Client: The target is a WYL domain-containing protein from Desmospora: MIDETLRQAIRQEVPVQMIYLDQKGCITQRWVRVQSISRADILVYCLHKRAYRRFKRERVLAAALEDWSFSRCGMTGSTGMIGVD

The starting nanobody, numbered sequentially, is: QVQLVESGGGLVQAGGSLRLACIASGRGASRHSMAWFRQAPGKEREFVAAIFRVLDSTYYGESVKGRFTISRDNAKNTVYLQMNRLKPEDTAVYFCAAEGGGYLDLDNPSDYDFWGQGTQVTVSS

Predicted complex (target, then binder):
Amino acid sequence: MIDETLRQAIRQEVPVQMIYLDQKGCITQRWVRVQSISRADILVYCLHKRAYRRFKRERVLAAALEDWSFSRCGMTGSTGMIGVD
Amino acid sequence: QVQLVESGGGLVQAGGSLRLACIASGRGASRHSMAWFRQAPGKEREFVAAIFRVLDSTYYGESVKGRFTISRDNAKNTVYLQMNRLKPEDTAVYFCAAEGGGYLDLDNPSDYDFWGQGTQVTVSS
């Protein structure tokens, strides 16, 4: 369940990869850190955009927890970046 | 550095079927969201189908919905496109693409970091 995944991400302090339907109707994939969950919205830090964003819960189409540290173990040629697979 | 190799293209009669395969190799090859795009002569690349890393969620372009099926075999690092009830307008070079872990707009080719060489699909009337 999406809500359970988002709450688990807050508790475990781990990023979420989510599929989100934006206001233009485009299906997008994003990496976020979930800060809080309200009735209609979620507050996230978008890792790629490096900005806080408020997303509509109804537009979150899928979400999964990812082991961000796993990406670091496999990195080659990247410096100072976390989350590269 | 992910390398993508498409196969399975060819010539087929209208109403027929083909199955394309995209084999991913290289470091991290099994952990990407992947898509198929196609390009007919003189046209821009068109989104066909995608399979996201998140729960293997699948999405289709409107012109292929119900006829094409995208799937993944993680043990083989391979993504398939099963194409049924093919029409002459499906004639195109089909490209496999993979994203590099950042922001991805599903149908924007610029957001995909890795591309195959393409495989020709020709549907005769």

Consultant: All structures and binding effects here are computed, not measured, and may be mistaken.

Client: Say we engineer leucine 55 to phenylalanine and tyrosine 59 to serine into the binder's CDR2. Gain, loss, or no real change?

Consultant: The starting design, our baseline, has no reliable pose to show what either residue touches. The prediction is a loss, and the variant's placement is just as uncertain.

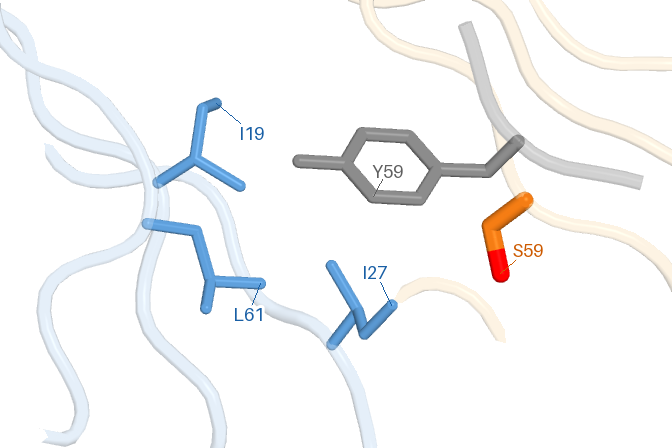
Tyrosine 59 to serine with target Ile19, Ile27 and Leu61; the old side chain is gray, the new one orange and the target blue. Throughout, dashed lines are the polar contacts of just the one model drawn; the text goes by what most predictions agree on, which may be fewer bonds.

Client: Should serine 33 to asparagine in CDR1, together with glycine 102 to threonine in CDR3, be avoided?

Consultant: Neither has known partners yet. Yes, predicted binding drops. The pose stays unresolved, and neither replacement can be singled out.

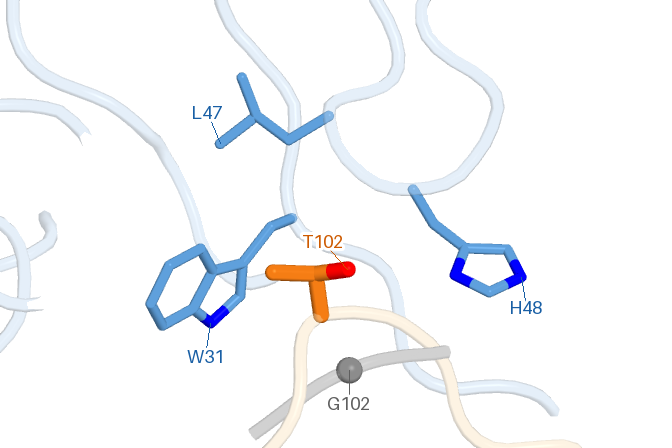
Glycine 102 to threonine with target Trp31, Leu47 and His48.

Client: Does arginine 53 to methionine, in CDR2, improve binding?

Consultant: No, it is predicted to bind worse. A positive charge goes, but without a dependable pose its role is unclear.

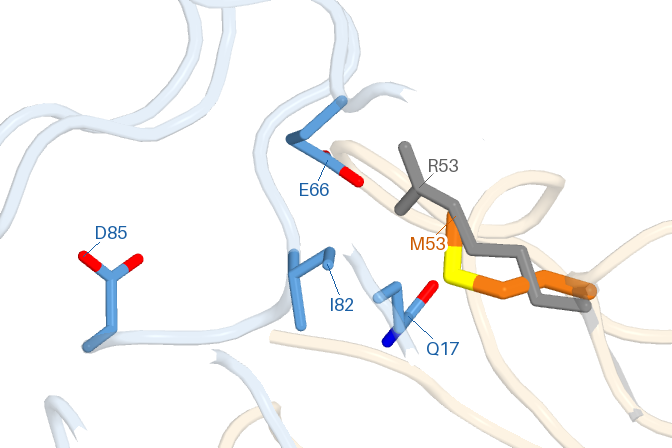
Arginine 53 to methionine with target Gln17, Glu66, Ile82 and Asp85.

Client: Were the binder to carry tyrosine 59 to aspartate, how would it fare?

Consultant: Likely worse than the baseline, again with no trustworthy pose. Both losing variants at 59 remove the aromatic ring, a tentative hint that it is useful.

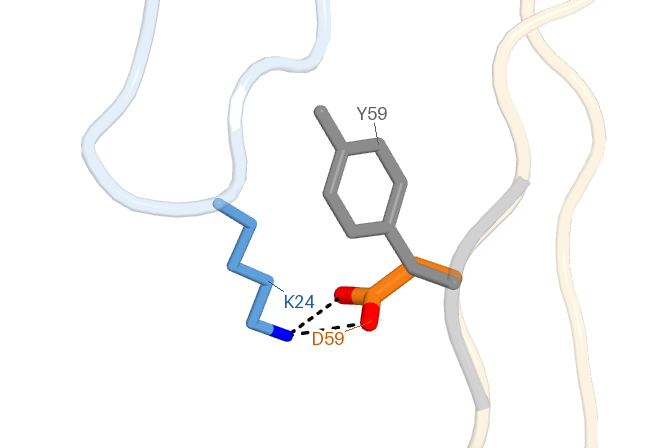
Tyrosine 59 to aspartate with target Lys24, the old binder overlaid on the new pose.

Client: Say we make glutamate 99 to tyrosine and tyrosine 103 to glutamate in CDR3. Gain, loss, or neither?

Consultant: A predicted loss. A ring and a negative charge trade places, but neither design docks convincingly enough to suggest why that hurts.

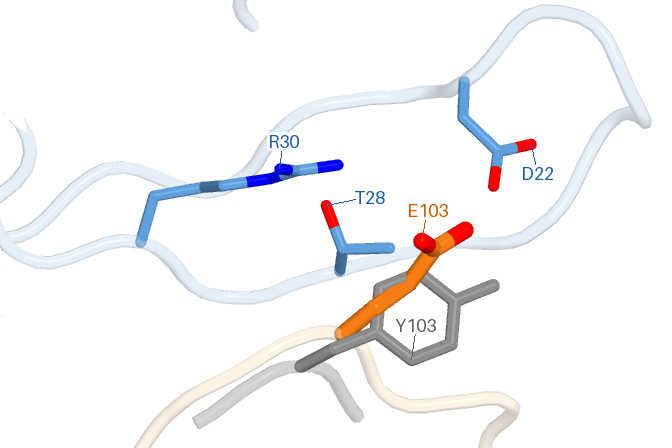
Tyrosine 103 to glutamate with target Asp22, Thr28 and Arg30, the old binder overlaid on the new pose.

Client: Should we avoid phenylalanine 52 to tyrosine, in CDR2?

Consultant: Yes, computed binding falls. Only a hydroxyl is added, and there is no settled pose to explain its cost.

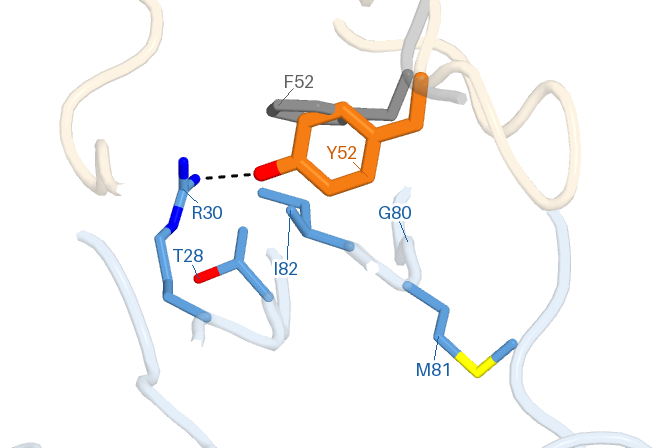
Phenylalanine 52 to tyrosine with target Thr28, Arg30 and Met81, the old binder overlaid on the new pose.

Client: Does aspartate 105 to asparagine, in CDR3, strengthen binding?

Consultant: The aspartate's partners are unknown. Yes, predicted binding rises, and this becomes the baseline. A credible pose emerges, with Asn105 brushing target strand residues Cys26, Ile27 and Thr28. Perhaps a neutral amide is easier than a charge to bring against that strand.

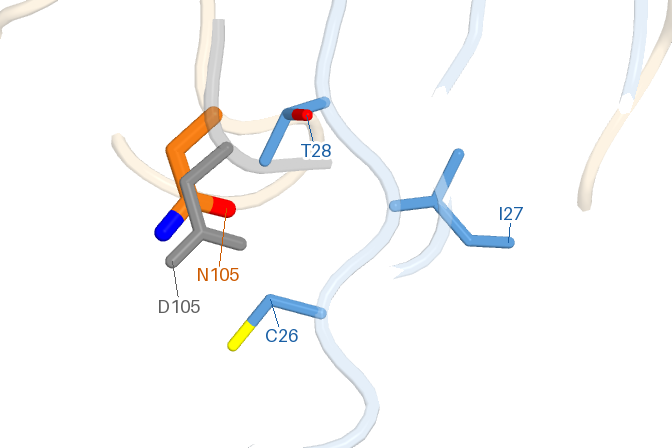
Aspartate 105 to asparagine with target Cys26, Ile27 and Thr28.

Client: Next door, Leu104 rests against target Gln29, and their backbones hydrogen-bond. How would leucine 104 to histidine fare?

Consultant: Likely far worse than the baseline, and the pose becomes unreliable. Histidine has the same backbone, so its more polar, rigid side chain probably upsets the fit that supports this pairing.

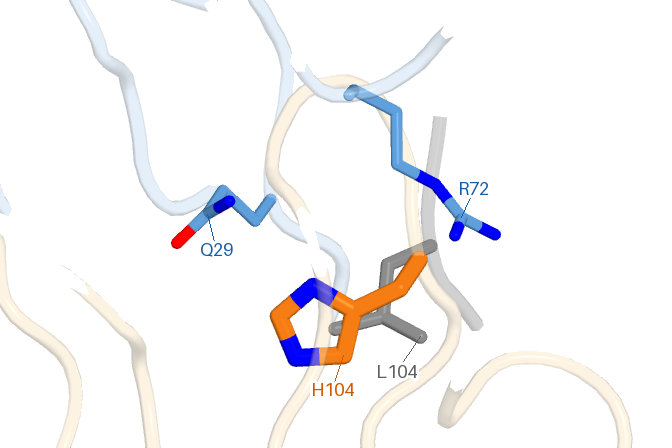
Leucine 104 to histidine with target Gln29 and Arg72.

Client: Binder Phe52 contacts target Ile19, Ile27 and Gln29, while Leu106 packs and pairs backbones with Ile27. Say we make phenylalanine 52 to glutamine and leucine 106 to valine. Gain or loss, if either?

Consultant: A large predicted loss, leaving no dependable pose. A polar side chain and a shorter one plausibly cover the target's isoleucines poorly, though their effects cannot be separated.

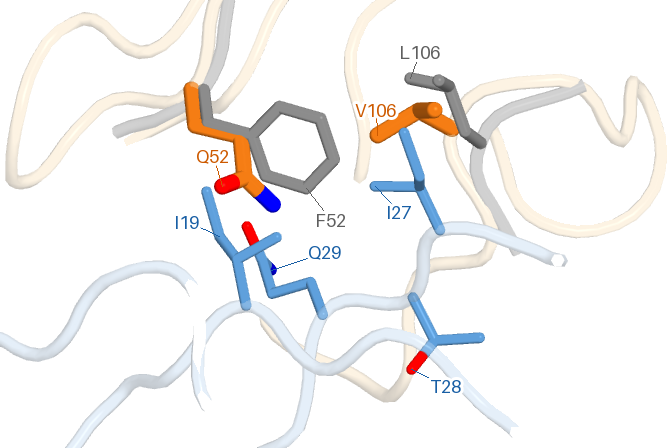
Phenylalanine 52 to glutamine and leucine 106 to valine, overlaid on the earlier pose, with target Ile19, Ile27, Thr28 and Gln29.

Client: Binder Arg53 touches target Gln17 and Phe70 and hydrogen-bonds to Asp67's backbone. Should arginine 53 to tyrosine be avoided?

Consultant: Not necessarily; it is predicted to be neutral, and the baseline stays. Tyr53 only grazes Gln17. As the pose shifts, binder Leu55 reaches target Ala62, while binder Val54 leaves Ile19, Ala62 and Ala63. The arginine's contacts seem dispensable in this design.

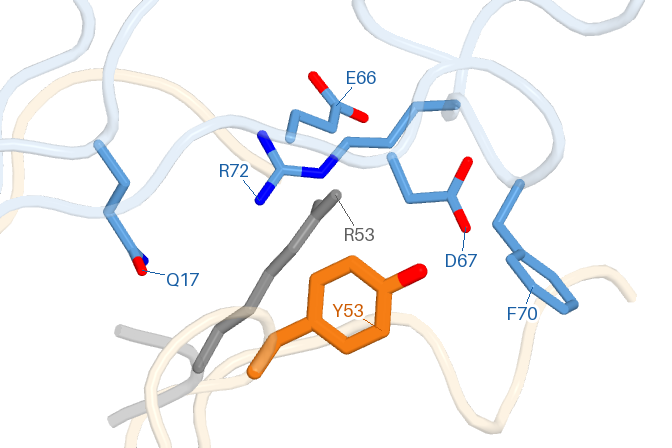
Arginine 53 to tyrosine with target Gln17, Glu66, Asp67 and Phe70.

Client: Binder Gly102 just skims target Gln29. Does glycine 102 to leucine help?

Consultant: Yes, modelled binding improves, and we keep it. The pose shifts, and Leu102 pairs backbones with target Trp31 while nestling against Trp31, Leu47 and His48. It probably extends the strand pairing and covers a largely hydrophobic patch that glycine cannot. The earlier threonine here came with another replacement and no clear pose, so it compares poorly.

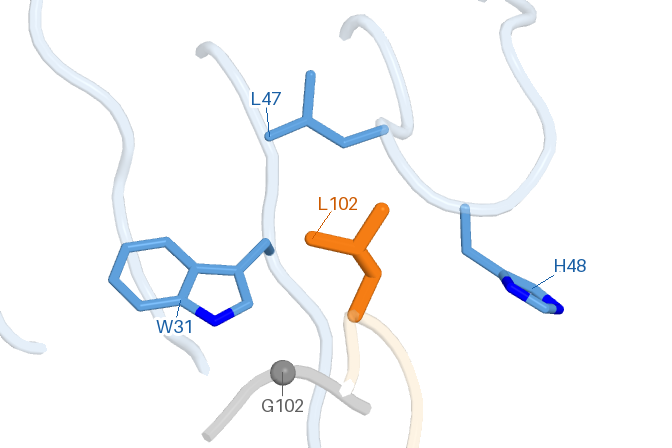
Glycine 102 to leucine with target Trp31, Leu47 and His48.

Client: In CDR1, Ser30 lightly touches target Ile82 and Gly83. How would serine 30 to threonine fare?

Consultant: Likely on par with the baseline, so it is not kept. Thr30 has no lasting contact, and binder Arg53 loses a hydrogen bond to target Gln17. Position 30 looks peripheral.

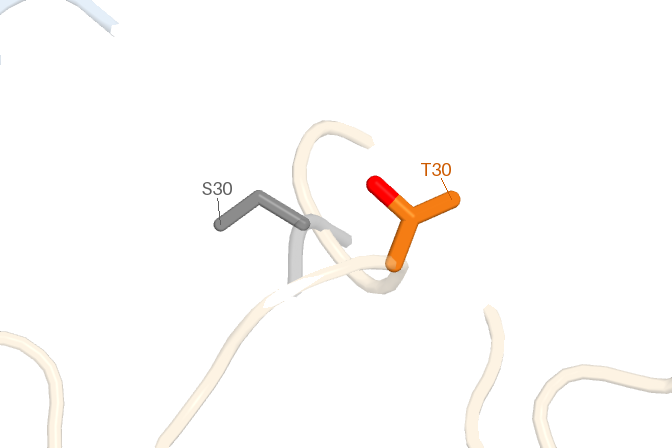
Serine 30 to threonine, the old binder overlaid on the new pose, with no target residue close enough to draw.

Client: Binder Leu106 still packs and pairs backbones with target Ile27. Say we make leucine 106 to methionine. Gain, loss, or no change?

Consultant: A predicted gain, and the new baseline. Met106 keeps both interactions, so the contacts do not explain it. A longer, flexible hydrophobic chain may simply fit Ile27 more snugly.

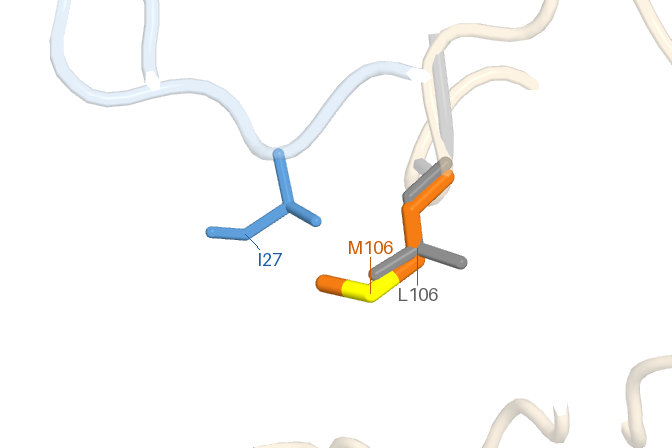
Leucine 106 to methionine with target Ile27.

Client: Binder Ser33 hydrogen-bonds to target Gln29. Should serine 33 to isoleucine be avoided?

Consultant: As a single replacement, yes: predicted binding drops. Ile33 leans on Gln29 without that bond. The pose shifts, moving binder Phe52 from target Ile27 and Gln29 to Gln17 and Ala64, and bringing binder Val54 onto Ala64. Binder Arg53 loses its salt bridge with target Glu66. Here the new packing may not repay the lost polar bonds.

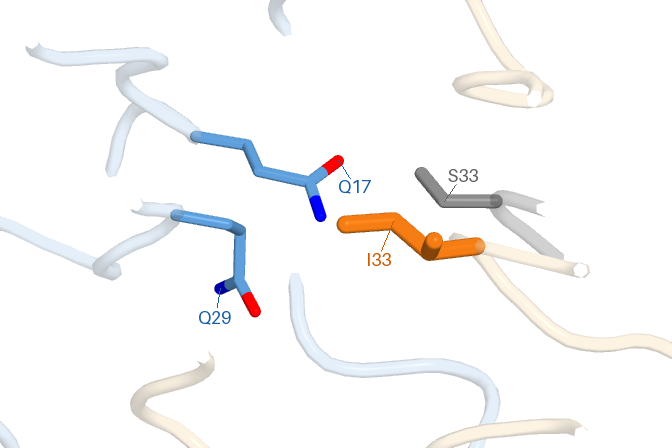
Serine 33 to isoleucine with target Gln17 and Gln29.

Client: His32 in CDR1 has no stable target contact. Does histidine 32 to arginine improve binding?

Consultant: No, expected binding stays about the same, as does the baseline. Arg32 finds no steady partner either. Binder Arg53 gains contact with target Phe70 and binder Glu99 loses a hydrogen bond to target Gln29, changes that may offset each other.

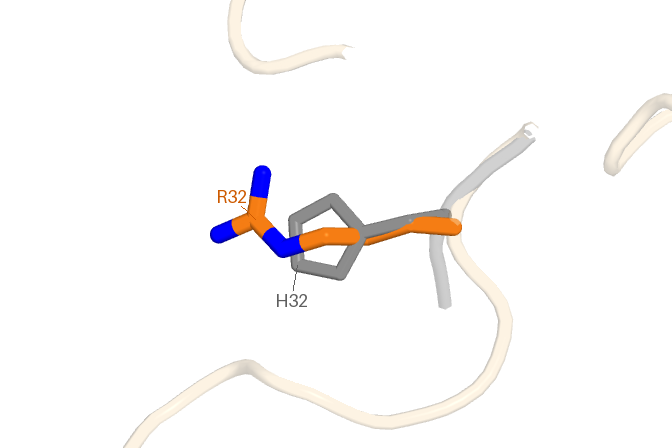
Histidine 32 to arginine, with no target residue close enough to draw.

Client: Binder Ser33 still bonds to target Gln29, and CDR3's Asp107 has no consistent partner. How would serine 33 to isoleucine with aspartate 107 to serine fare?

Consultant: Likely better than the baseline, so both are kept. Ile33 again rests on Gln29, and the pose shifts. Binder Phe52 trades target Ile27 and Gln29 for Gln17, Ala62 and Ala64, and the Glu66 salt bridge again goes.

Since Ile33 alone loses, Ser107 makes the difference in this pair, though it is untested by itself. It has no steady target contact, so the contacts leave this unexplained; shedding a charge might help CDR3 settle.

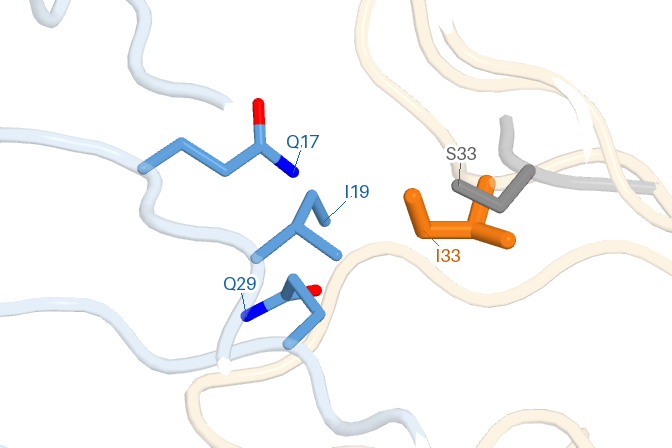
Serine 33 to isoleucine with target Gln17, Ile19 and Gln29.

Client: Which design is best overall?

Consultant: That one, carrying Ile33, Leu102, Asn105, Met106 and Ser107. It has a confidently modelled interface and is predicted to bind far better than the start: QVQLVESGGGLVQAGGSLRLACIASGRGASRHIMAWFRQAPGKEREFVAAIFRVLDSTYYGESVKGRFTISRDNAKNTVYLQMNRLKPEDTAVYFCAAEGGLYLNMSNPSDYDFWGQGTQVTVSS

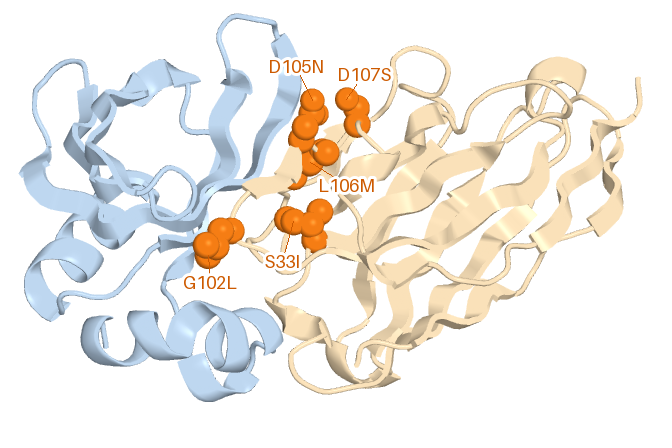
The final complex, target pale blue and binder pale orange, with side chains that differ from the start as orange spheres.

Client: What does this target want from a binder?

Consultant: The predictions favor a CDR3 that lies along the target's strand, with binder residues 102, 104 and 106 pairing backbones with Trp31, Gln29 and Ile27. They favor hydrophobic side chains there: leucine at 102 against target Trp31, Leu47 and His48, leucine at 104, and methionine at 106 over target Ile19 and Ile27. Between them, Tyr103 lies against target Thr28, Arg30 and His48, and neutral Asn105 meets Cys26.

In CDR2, they favor keeping Phe52 over target Gln17, Ile19 and Ala62 through Ala64, and Tyr59 over the two isoleucines. Binder Arg53 hydrogen-bonds to target Gln17 and Leu65's backbone, although tyrosine is tolerated there in an earlier design.

They disfavor histidine at 104, aspartate at 105, glutamine at 52 combined with valine at 106, and isoleucine at 33 without serine at 107. With less structural support, they also discourage tyrosine at 52, methionine at 53 and aspartate at 59.